The target, an acyl-CoA thioesterase from Hyphomicrobiales (possibly a single domain of it): MSQNQFVPPDGAFTRTVPIRFSHCDPAGVVYFPHYFDMFNGLIEDWYTEQLGVNYSKLIISDRHGFPYVHIETDFKMPSRMGEHLDLTLLLTRIGRSSLSVVIVGHLGGVERLRARLVTAMTSLETQRAIELPQALRQKFEDYLRRTGPAQS

The starting design, a minibinder of 94 residues: GRRRLIASETVRVRDADDDDDNEGDVQILIFDDDDNLKISLADWFPFVVSVKISPVDDDEILIEIDVRNRNGKLLATVKIIVPRPPDFVVADDD

A model of the two together, with the target as the first chain:
Amino acid sequence: MSQNQFVPPDGAFTRTVPIRFSHCDPAGVVYFPHYFDMFNGLIEDWYTEQLGVNYSKLIISDRHGFPYVHIETDFKMPSRMGEHLDLTLLLTRIGRSSLSVVIVGHLGGVERLRARLVTAMTSLETQRAIELPQALRQKFEDYLRRTGPAQS
Amino acid sequence: GRRRLIASETVRVRDADDDDDNEGDVQILIFDDDDNLKISLADWFPFVVSVKISPVDDDEILIEIDVRNRNGKLLATVKIIVPRPPDFVVADDD
């Protein structure tokens, strides 16, 4: 079973999600749609805590969105009530307007899920893609350099 | 809020080549929950399920769900086309 091992790279942004009753179906297993809410929260926390970017200001004041253009997730093991799932965010690519993100859910050194997500920075006023501002691009590049490219 | 079922699929899978000879009925529900797309998967363990969402055109997205054993062998695929929810966009990021 060694093929599902995962150790976050040094410097990687990792947050622990306690699996609560409210996350679960009656069998005590995470109700599947809540994983996507966890991914959204992790990304927002990453912007705020790791990059020092005020995420709500970007949307409310600057009128920029980060909608998904691609989602692909492998679900390998369920998570159950009472467990503490670690989510690690890594980058694979920084495009002109897009950011390609990997989220690895793991516990006890075992990968339970892997999400491959692509977001595109978009004007909420015109609904068109916007080139990533240089200041933001630099923060993405610094993170990618520190953590290394994610395994796909 | 309003919840509306878009699709309901049951995918029967069997991996006779695995030592455990695993078998099951993977349940897939897709519903609109106040203009948010929700995909619910149940009874998929011990299989590995891959969910891929990609645009088809301005109005629709494709949801592809692959069920594999632990060795990566593809056992089943389900493809479902649904209306594009507001939080997905088509972007050209070349």
């Amino acid at each position: 079973m060694s093929q599902n091992q995962f150790v976050p790279p040094d410097g990687a942004f990792t947050r622990t999600v306690p699996i609560r009753f409210s996350h679960c179906d009656p069998a005590g297993v995470v109700y599947f749609p809540h994983y996507f809410d966890m991914f959204n929260g992790l990304i927002e926390d990453w912007y705020t805590e790791q990059l020092g970017v005020n995420y709500s200001k970007l949307i409310i004041s600057d009128r920029h969105g980060f909608p998904y253009v691609h989602i692909e997730t492998d679900f390998k093991m369920p998570s159950r009530m009472g467990e503490h799932l670690d989510l690690t965010l890594l980058l694979t690519r920084i495009g002109r307007s897009s950011l390609s993100v990997v989220i690895v859910g793991h516990l006890g050194g075992v990968e339970r899920l892997r999400a491959r997500l692509v977001t595109a920075m978009t004007s909420l006023e015109t609904q068109r893609a916007i080139e990533l501002p240089q200041a933001l691009r630099q923060k993405f590049e610094d993170y990618l350099r520190r953590t290394g490219p994610a395994q796909s | 809020g309003r919840r509306r079922l878009i699709a309901s699929e049951t995918v029967r899978v069997r991996d006779a080549d695995d030592d455990d000879d695993n078998e099951g009925d993977v349940q897939i529900l897709i519903f609109d929950d106040d203009d948010n797309l929700k995909i619910s998967l149940a009874d998929w363990f011990p299989f590995v399920v891959s969910v891929k969402i990609s645009p088809v055109d301005d109005d629709e997205i494709l949801i592809e769900i692959d069920v594999r054993n632990r060795n990566g062998k593809l056992l089943a695929t389900v493809k479902i086309i649904v209306p594009r929810p507001p939080d997905f966009v088509v972007a050209d990021d070349d």

The site lay along a target strand running from Val69 to Phe75. The binder's fourth strand paired with it through backbone hydrogen bonds, while its third strand rested against Phe32 and Pro33 on a target helix. At one end, a binder loop covered the target's Lys76, Met77 and Pro78. At the other, the binder's tail ran past the target's Tyr68 toward Arg93, Ser97 and Ser98. All structures and outcomes here are computational predictions, untested by experiment.

Each variant was built on the template, meaning the best design so far. The first had lysine in place of Leu41, a third-strand residue that lay against the target's Phe32. It was predicted to be a weaker binder than the template. No reliable bound structure emerged, but a charged side chain was probably a poor partner for an aromatic, nonpolar surface.

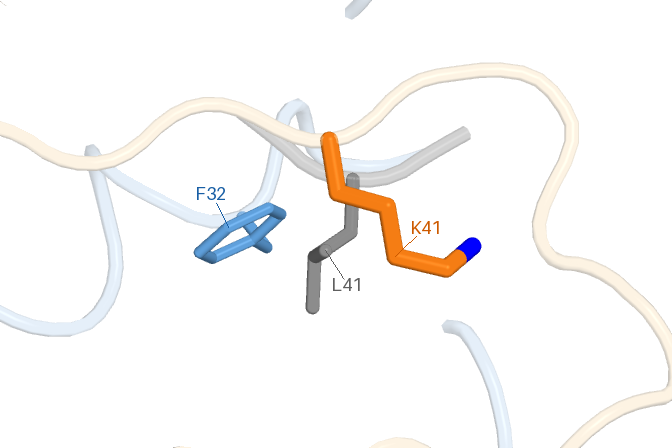
Lysine (orange) in place of the binder's Leu41 (gray), with the target's Phe32 in blue. Here and below, any dashes link polar atoms that lie close in one sampled model; the text follows the consensus of the predictions, so the two can differ.

Next came phenylalanine in place of Lys38, which touched the target's Pro33 from the same strand. Set against the template, its predicted affinity came out about even, and the lysine stayed. The ring also rested on Pro33, suggesting that lysine's carbon chain already supplied what this contact needed.

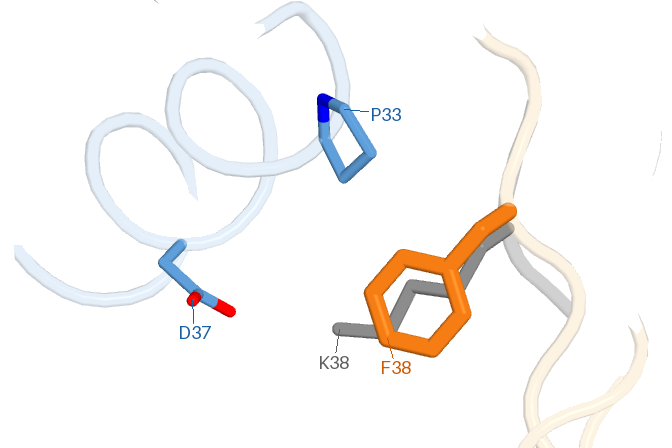
Phenylalanine in place of Lys38, near the target's Pro33 and Asp37.

On the fourth strand, threonine went in place of Ser50, which hydrogen-bonded to the target's Asp74. The mutation was predicted to be highly beneficial for binding, and this variant became the template. Threonine kept the hydrogen bond and added packing against the target's Glu72. Its extra methyl group offers more surface, and its branched shape favors strands, so it may also have steadied the binder's pairing edge.

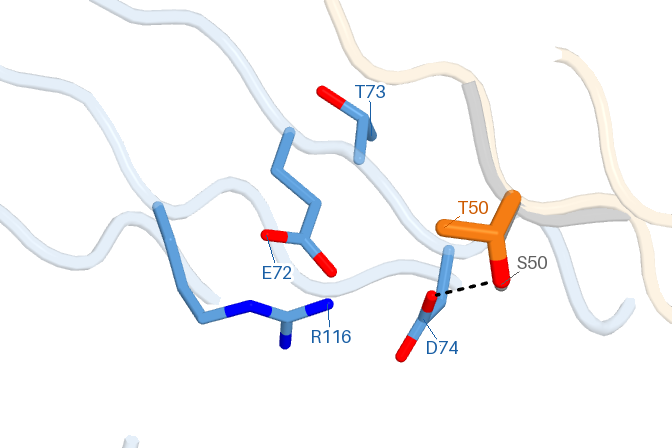
Threonine in place of Ser50, with the target's Glu72, Thr73, Asp74 and Arg116.

Another variant combined leucine in place of Val49 with phenylalanine in place of Arg70. The valine's backbone paired with the target's Phe75, and the arginine reached from a loop to hydrogen-bond with the target's backbone at Lys76. Affinity was estimated to be lower than the template's. Leucine preserved the pairing, while phenylalanine lay against the target's Met1. Losing arginine's hydrogen bond or valine's preference for strands could each have contributed.

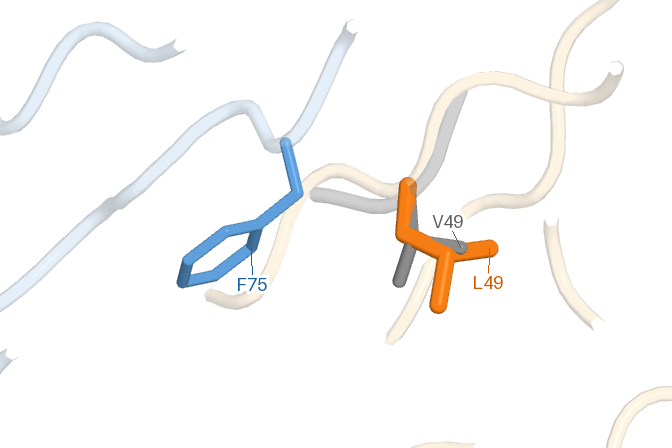
Leucine in place of Val49, beside the target's Phe75.

Leucine in place of Ile39 was tried together with alanine in place of Val51. The isoleucine, on the third strand, touched the target's Phe32, while the valine touched its Phe75 and paired with its Thr73 backbone. This variant was modelled as a far weaker binder. The Phe32 contact and backbone pairing survived, but alanine fell short of Phe75, which the binder's Leu41 now met. In the tail, Asp93 lost hydrogen bonds to the target's backbone at Arg96 and Ser97. A gap in the hydrophobic packing is a plausible cause, though neither mutation was tested alone.

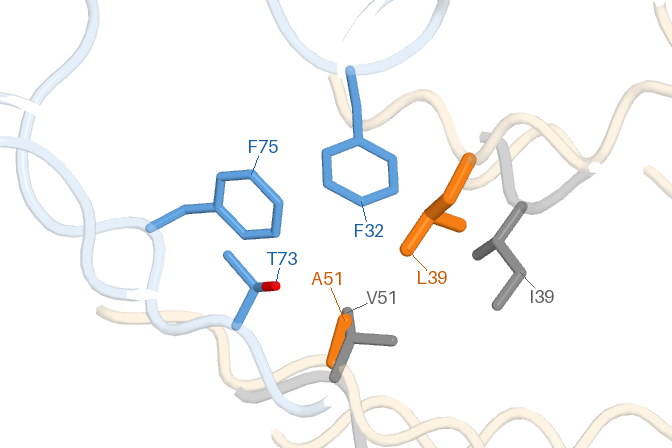
Alanine in place of Val51 and leucine in place of Ile39, with the target's Phe32, Thr73 and Phe75.

Tyrosine in place of Leu41 changed the side chain facing the target's Phe32. Its computed affinity came out far behind the template's. The complex could not be modelled with confidence, so it is only a guess that the rigid ring and its hydroxyl did not fit the space leucine had filled.

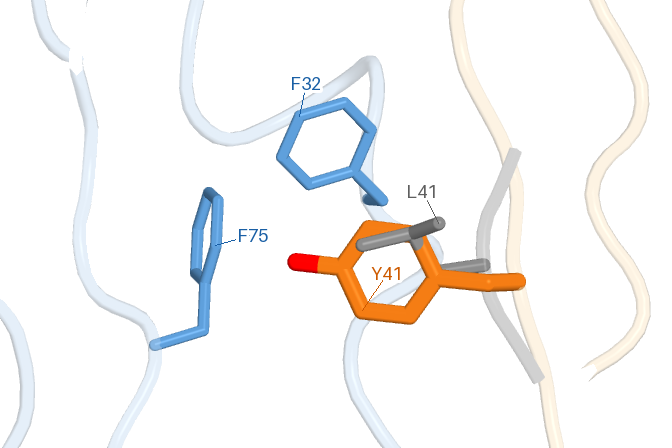
Tyrosine in place of Leu41, near the target's Phe32 and Phe75.

In the loop after the third strand, glutamate went in place of Trp44, which lay across the target's Phe75, Lys76, Met77 and Pro78. This was predicted to be severely detrimental to binding, and it gave no dependable bound arrangement. A small, charged side chain presumably could not replace tryptophan's broad nonpolar face, even with a target lysine nearby.

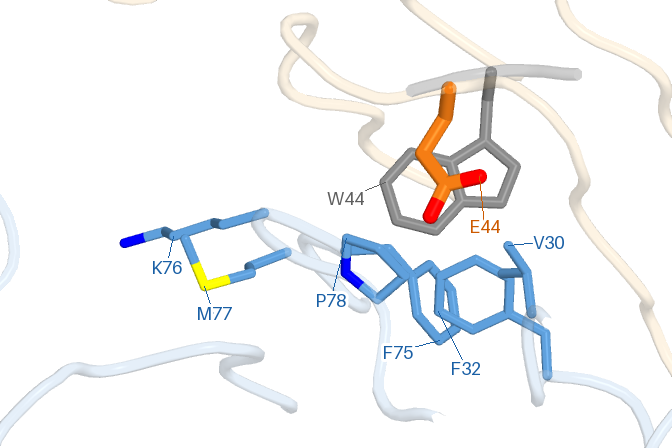
Glutamate in place of Trp44, with the target's Val30, Phe32, Phe75, Lys76, Met77 and Pro78.

With tryptophan in place of Leu41, the neighbor of the target's Phe32, affinity was estimated to be much lower than the template's. The new ring met the target's Phe75 instead of Phe32, and the binder's Thr50 lost its packing against the target's Glu72. Tryptophan was probably too bulky to sit where leucine had, and may have disturbed the adjacent strand.

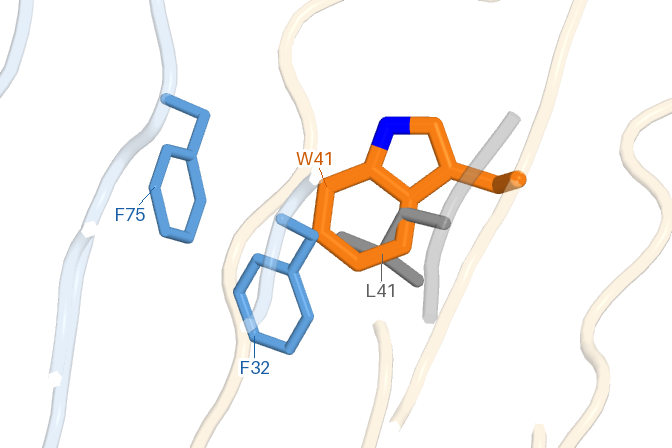
Tryptophan in place of Leu41, near the target's Phe32 and Phe75.

Asparagine in place of Ile39 and isoleucine in place of Leu41 together altered side chains that leaned on the target's Phe32. The variant was expected to bind far more weakly than the template. Both new residues still touched Phe32, although the binder's Phe45 came away from the target's Met77. A polar amide beside the ring, or different branching at position 41, might have spoiled the fit, but the effects could not be separated.

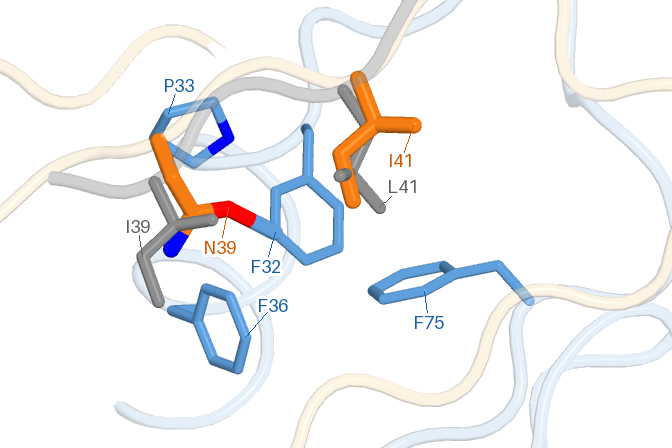
Isoleucine in place of Leu41 and asparagine in place of Ile39, with the target's Phe32, Pro33, Phe36 and Phe75.

In the tail, tyrosine went in place of Asp92, which only grazed the target's Arg96. Predicted affinity fell behind the template's. The binder shifted, leaving the tyrosine just brushing the target's Val69. New contacts formed with the target's Tyr31, Ile71 and Phe75, but the binder's Phe88 left the target's Tyr68 and Val69, and the binder's Val89 lost its backbone bond to Tyr68. The gains apparently did not make up for the loosened tail.

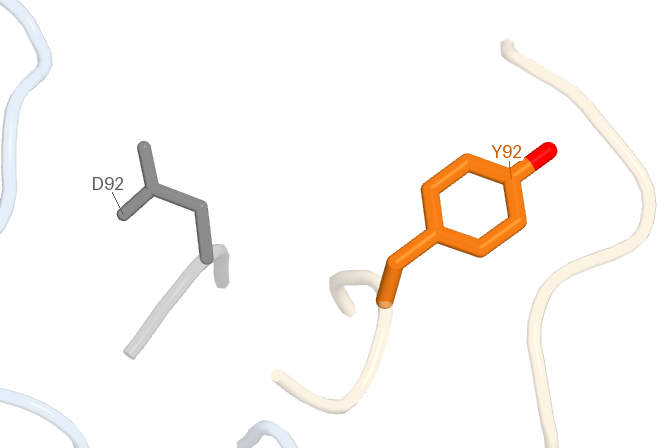
Tyrosine in place of Asp92, with the old binder laid onto the new pose and no target residue close enough to draw.

Aspartate in place of Ser40 changed a third-strand residue that lightly touched the target's Tyr31, Phe32 and Pro33. The mutation was predicted to benefit binding greatly, and it joined Thr50 in the template. Aspartate packed against Tyr31 and Pro33. Far away, the binder's Asp94 gained a hydrogen bond to the target's Ser98, while its Asp93 lost one to the target's Arg96 backbone. The closer fit may explain the gain, and a negative charge often suits the start of a helix, where this part of the target lay.

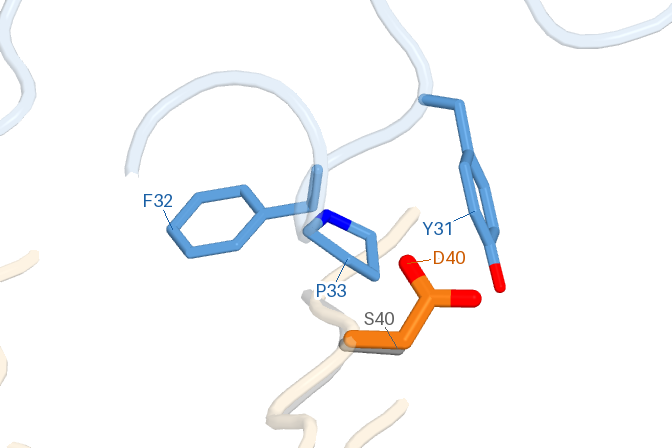
Aspartate in place of Ser40, beside the target's Tyr31, Phe32 and Pro33.

On this template, methionine went in place of Leu41, which still rested on the target's Phe32. Affinity was estimated to be close to the template's, so leucine was retained. Methionine made the same contact, probably because it is nonpolar, similar in size and flexible enough to fill the same space.

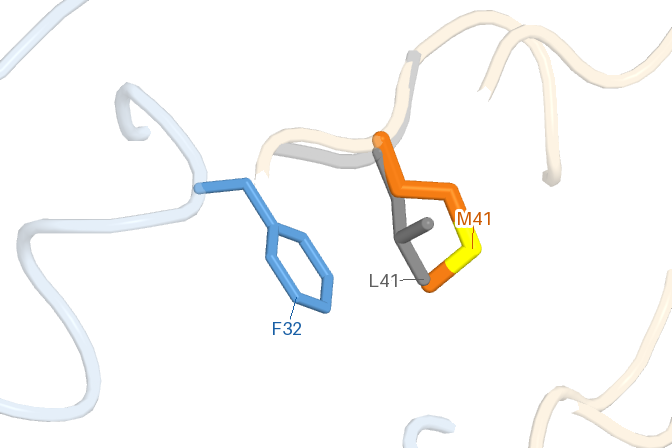
Methionine in place of Leu41, beside the target's Phe32.

On the first strand, glutamate went in place of Arg3, which skimmed the target's Tyr31. This variant was predicted to be about as effective a binder as the template and was not carried forward. Glutamate's contact with Tyr31 was just as marginal, suggesting that charge mattered little at this edge of the site.

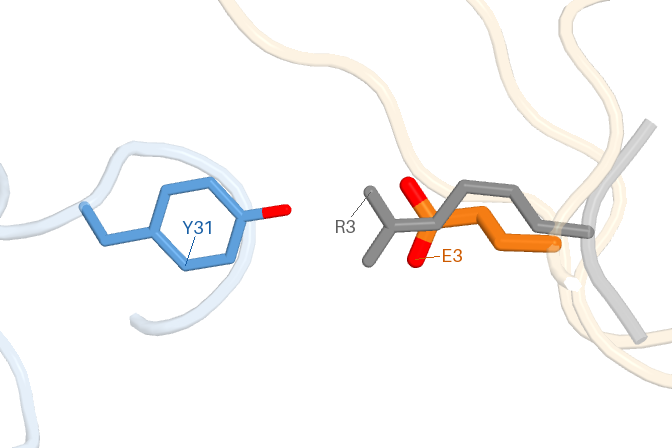
Glutamate in place of Arg3, near the target's Tyr31.

Methionine in place of Ile39 was then paired with asparagine in place of Leu41. In this template, the isoleucine only brushed the target's Phe32 and Pro33, while the leucine sat against Phe32. Computed affinity came out far behind. Methionine reached Phe32, but asparagine turned to the target's Val29 and hydrogen-bonded with its Asp25 and the backbone of its Val30. The binder's Asp40 lost its packing against the target's Tyr31 and Pro33. The new polar contacts may have drawn the strand out of position, though methionine could share the blame.

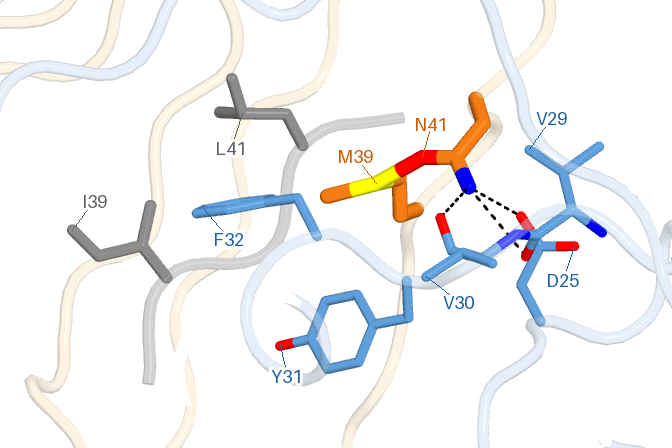
Asparagine in place of Leu41 and methionine in place of Ile39, with the old binder laid onto the new pose and the target's Asp25, Val29, Val30, Tyr31 and Phe32 drawn.

Glutamine in place of Phe88 replaced a ring in the tail that nestled against the target's Tyr68, Val69 and Ile71. It was predicted to be strongly detrimental to binding. Glutamine scarcely reached Tyr68 and Val69, and the binder's Asp87 and Val89 lost their backbone bonds to Tyr68. New contacts, including a salt bridge from the binder's Asp92 to the target's Arg96, did not compensate. The ring seems to have anchored the tail so that its backbone could pair with the target.

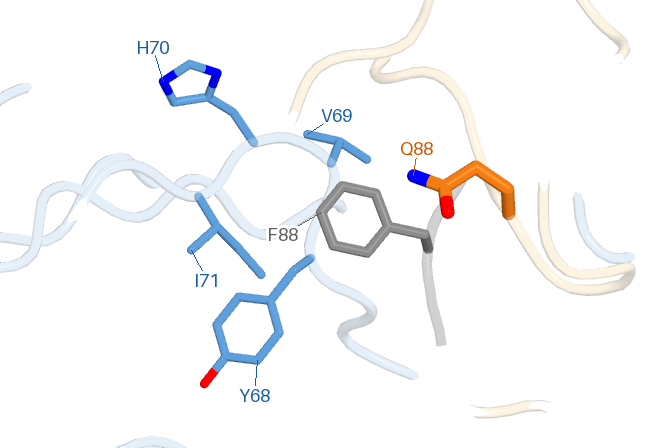
Glutamine in place of Phe88, with the target's Tyr68, Val69, His70 and Ile71.

Aspartate in place of Ser54 came together with leucine in place of Ala91. The serine, on the fourth strand, made only glancing contact with the target's Val69 and His70, and the alanine touched Val69 from the tail. Affinity was estimated to be higher than the template's, and both mutations were kept. Aspartate hydrogen-bonded to His70, leucine maintained the Val69 contact, and the binder's Asp94 gained a backbone bond to the target's Arg96. The added hydrogen bonding, the larger nonpolar side chain or both could have been responsible.

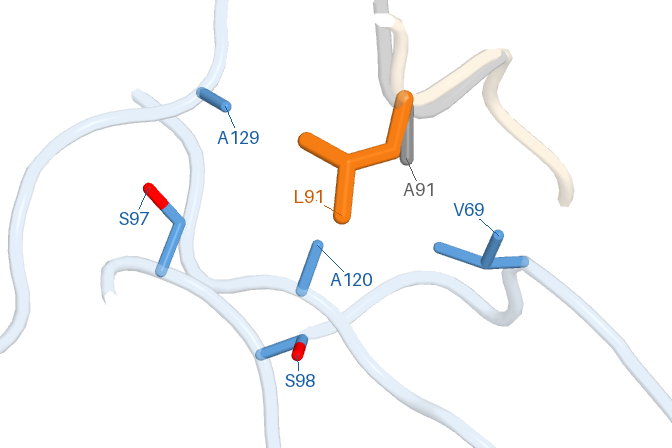
Leucine in place of Ala91, with the target's Val69, Ser97, Ser98, Ala120 and Ala129.

The best design carried Asp40, Thr50, Asp54 and Leu91, and was predicted to bind far better than the starting design.

Its sequence: GRRRLIASETVRVRDADDDDDNEGDVQILIFDDDDNLKIDLADWFPFVVTVKIDPVDDDEILIEIDVRNRNGKLLATVKIIVPRPPDFVVLDDD

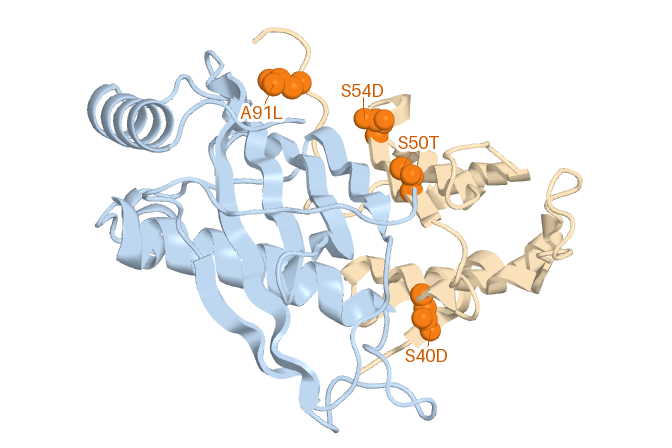
The final complex, with the target in pale blue, the binder in pale orange and the side chains that differ from the start as orange spheres.

For this target, the predictions favored a binder strand whose Val49, Val51 and Ile53 paired with the target's backbone at Phe75, Thr73 and Ile71, with hydrophobic packing at both ends. Near the target's Phe32 and Phe75, that meant a broad aromatic side chain at binder position 44 and leucine or methionine at 41. Near the target's Tyr68, it meant phenylalanine at 88, followed by an acidic tail end that met the target from Arg93 to Ser98.

The clearest predicted gains came from small polar residues: threonine at binder position 50, facing the target's Asp74, and aspartate at 40, against its Tyr31 and Pro33. Aspartate at 54 and leucine at 91 were favored as a pair, while positions 3 and 38 tolerated the swaps tried. The predictions argued against lysine or large rings at 41, polar replacements for Trp44 or Phe88, and tyrosine at 92. Paired mutations also suggested caution about shrinking Val51, putting asparagine at 39 or 41, or replacing Val49 and Arg70 together.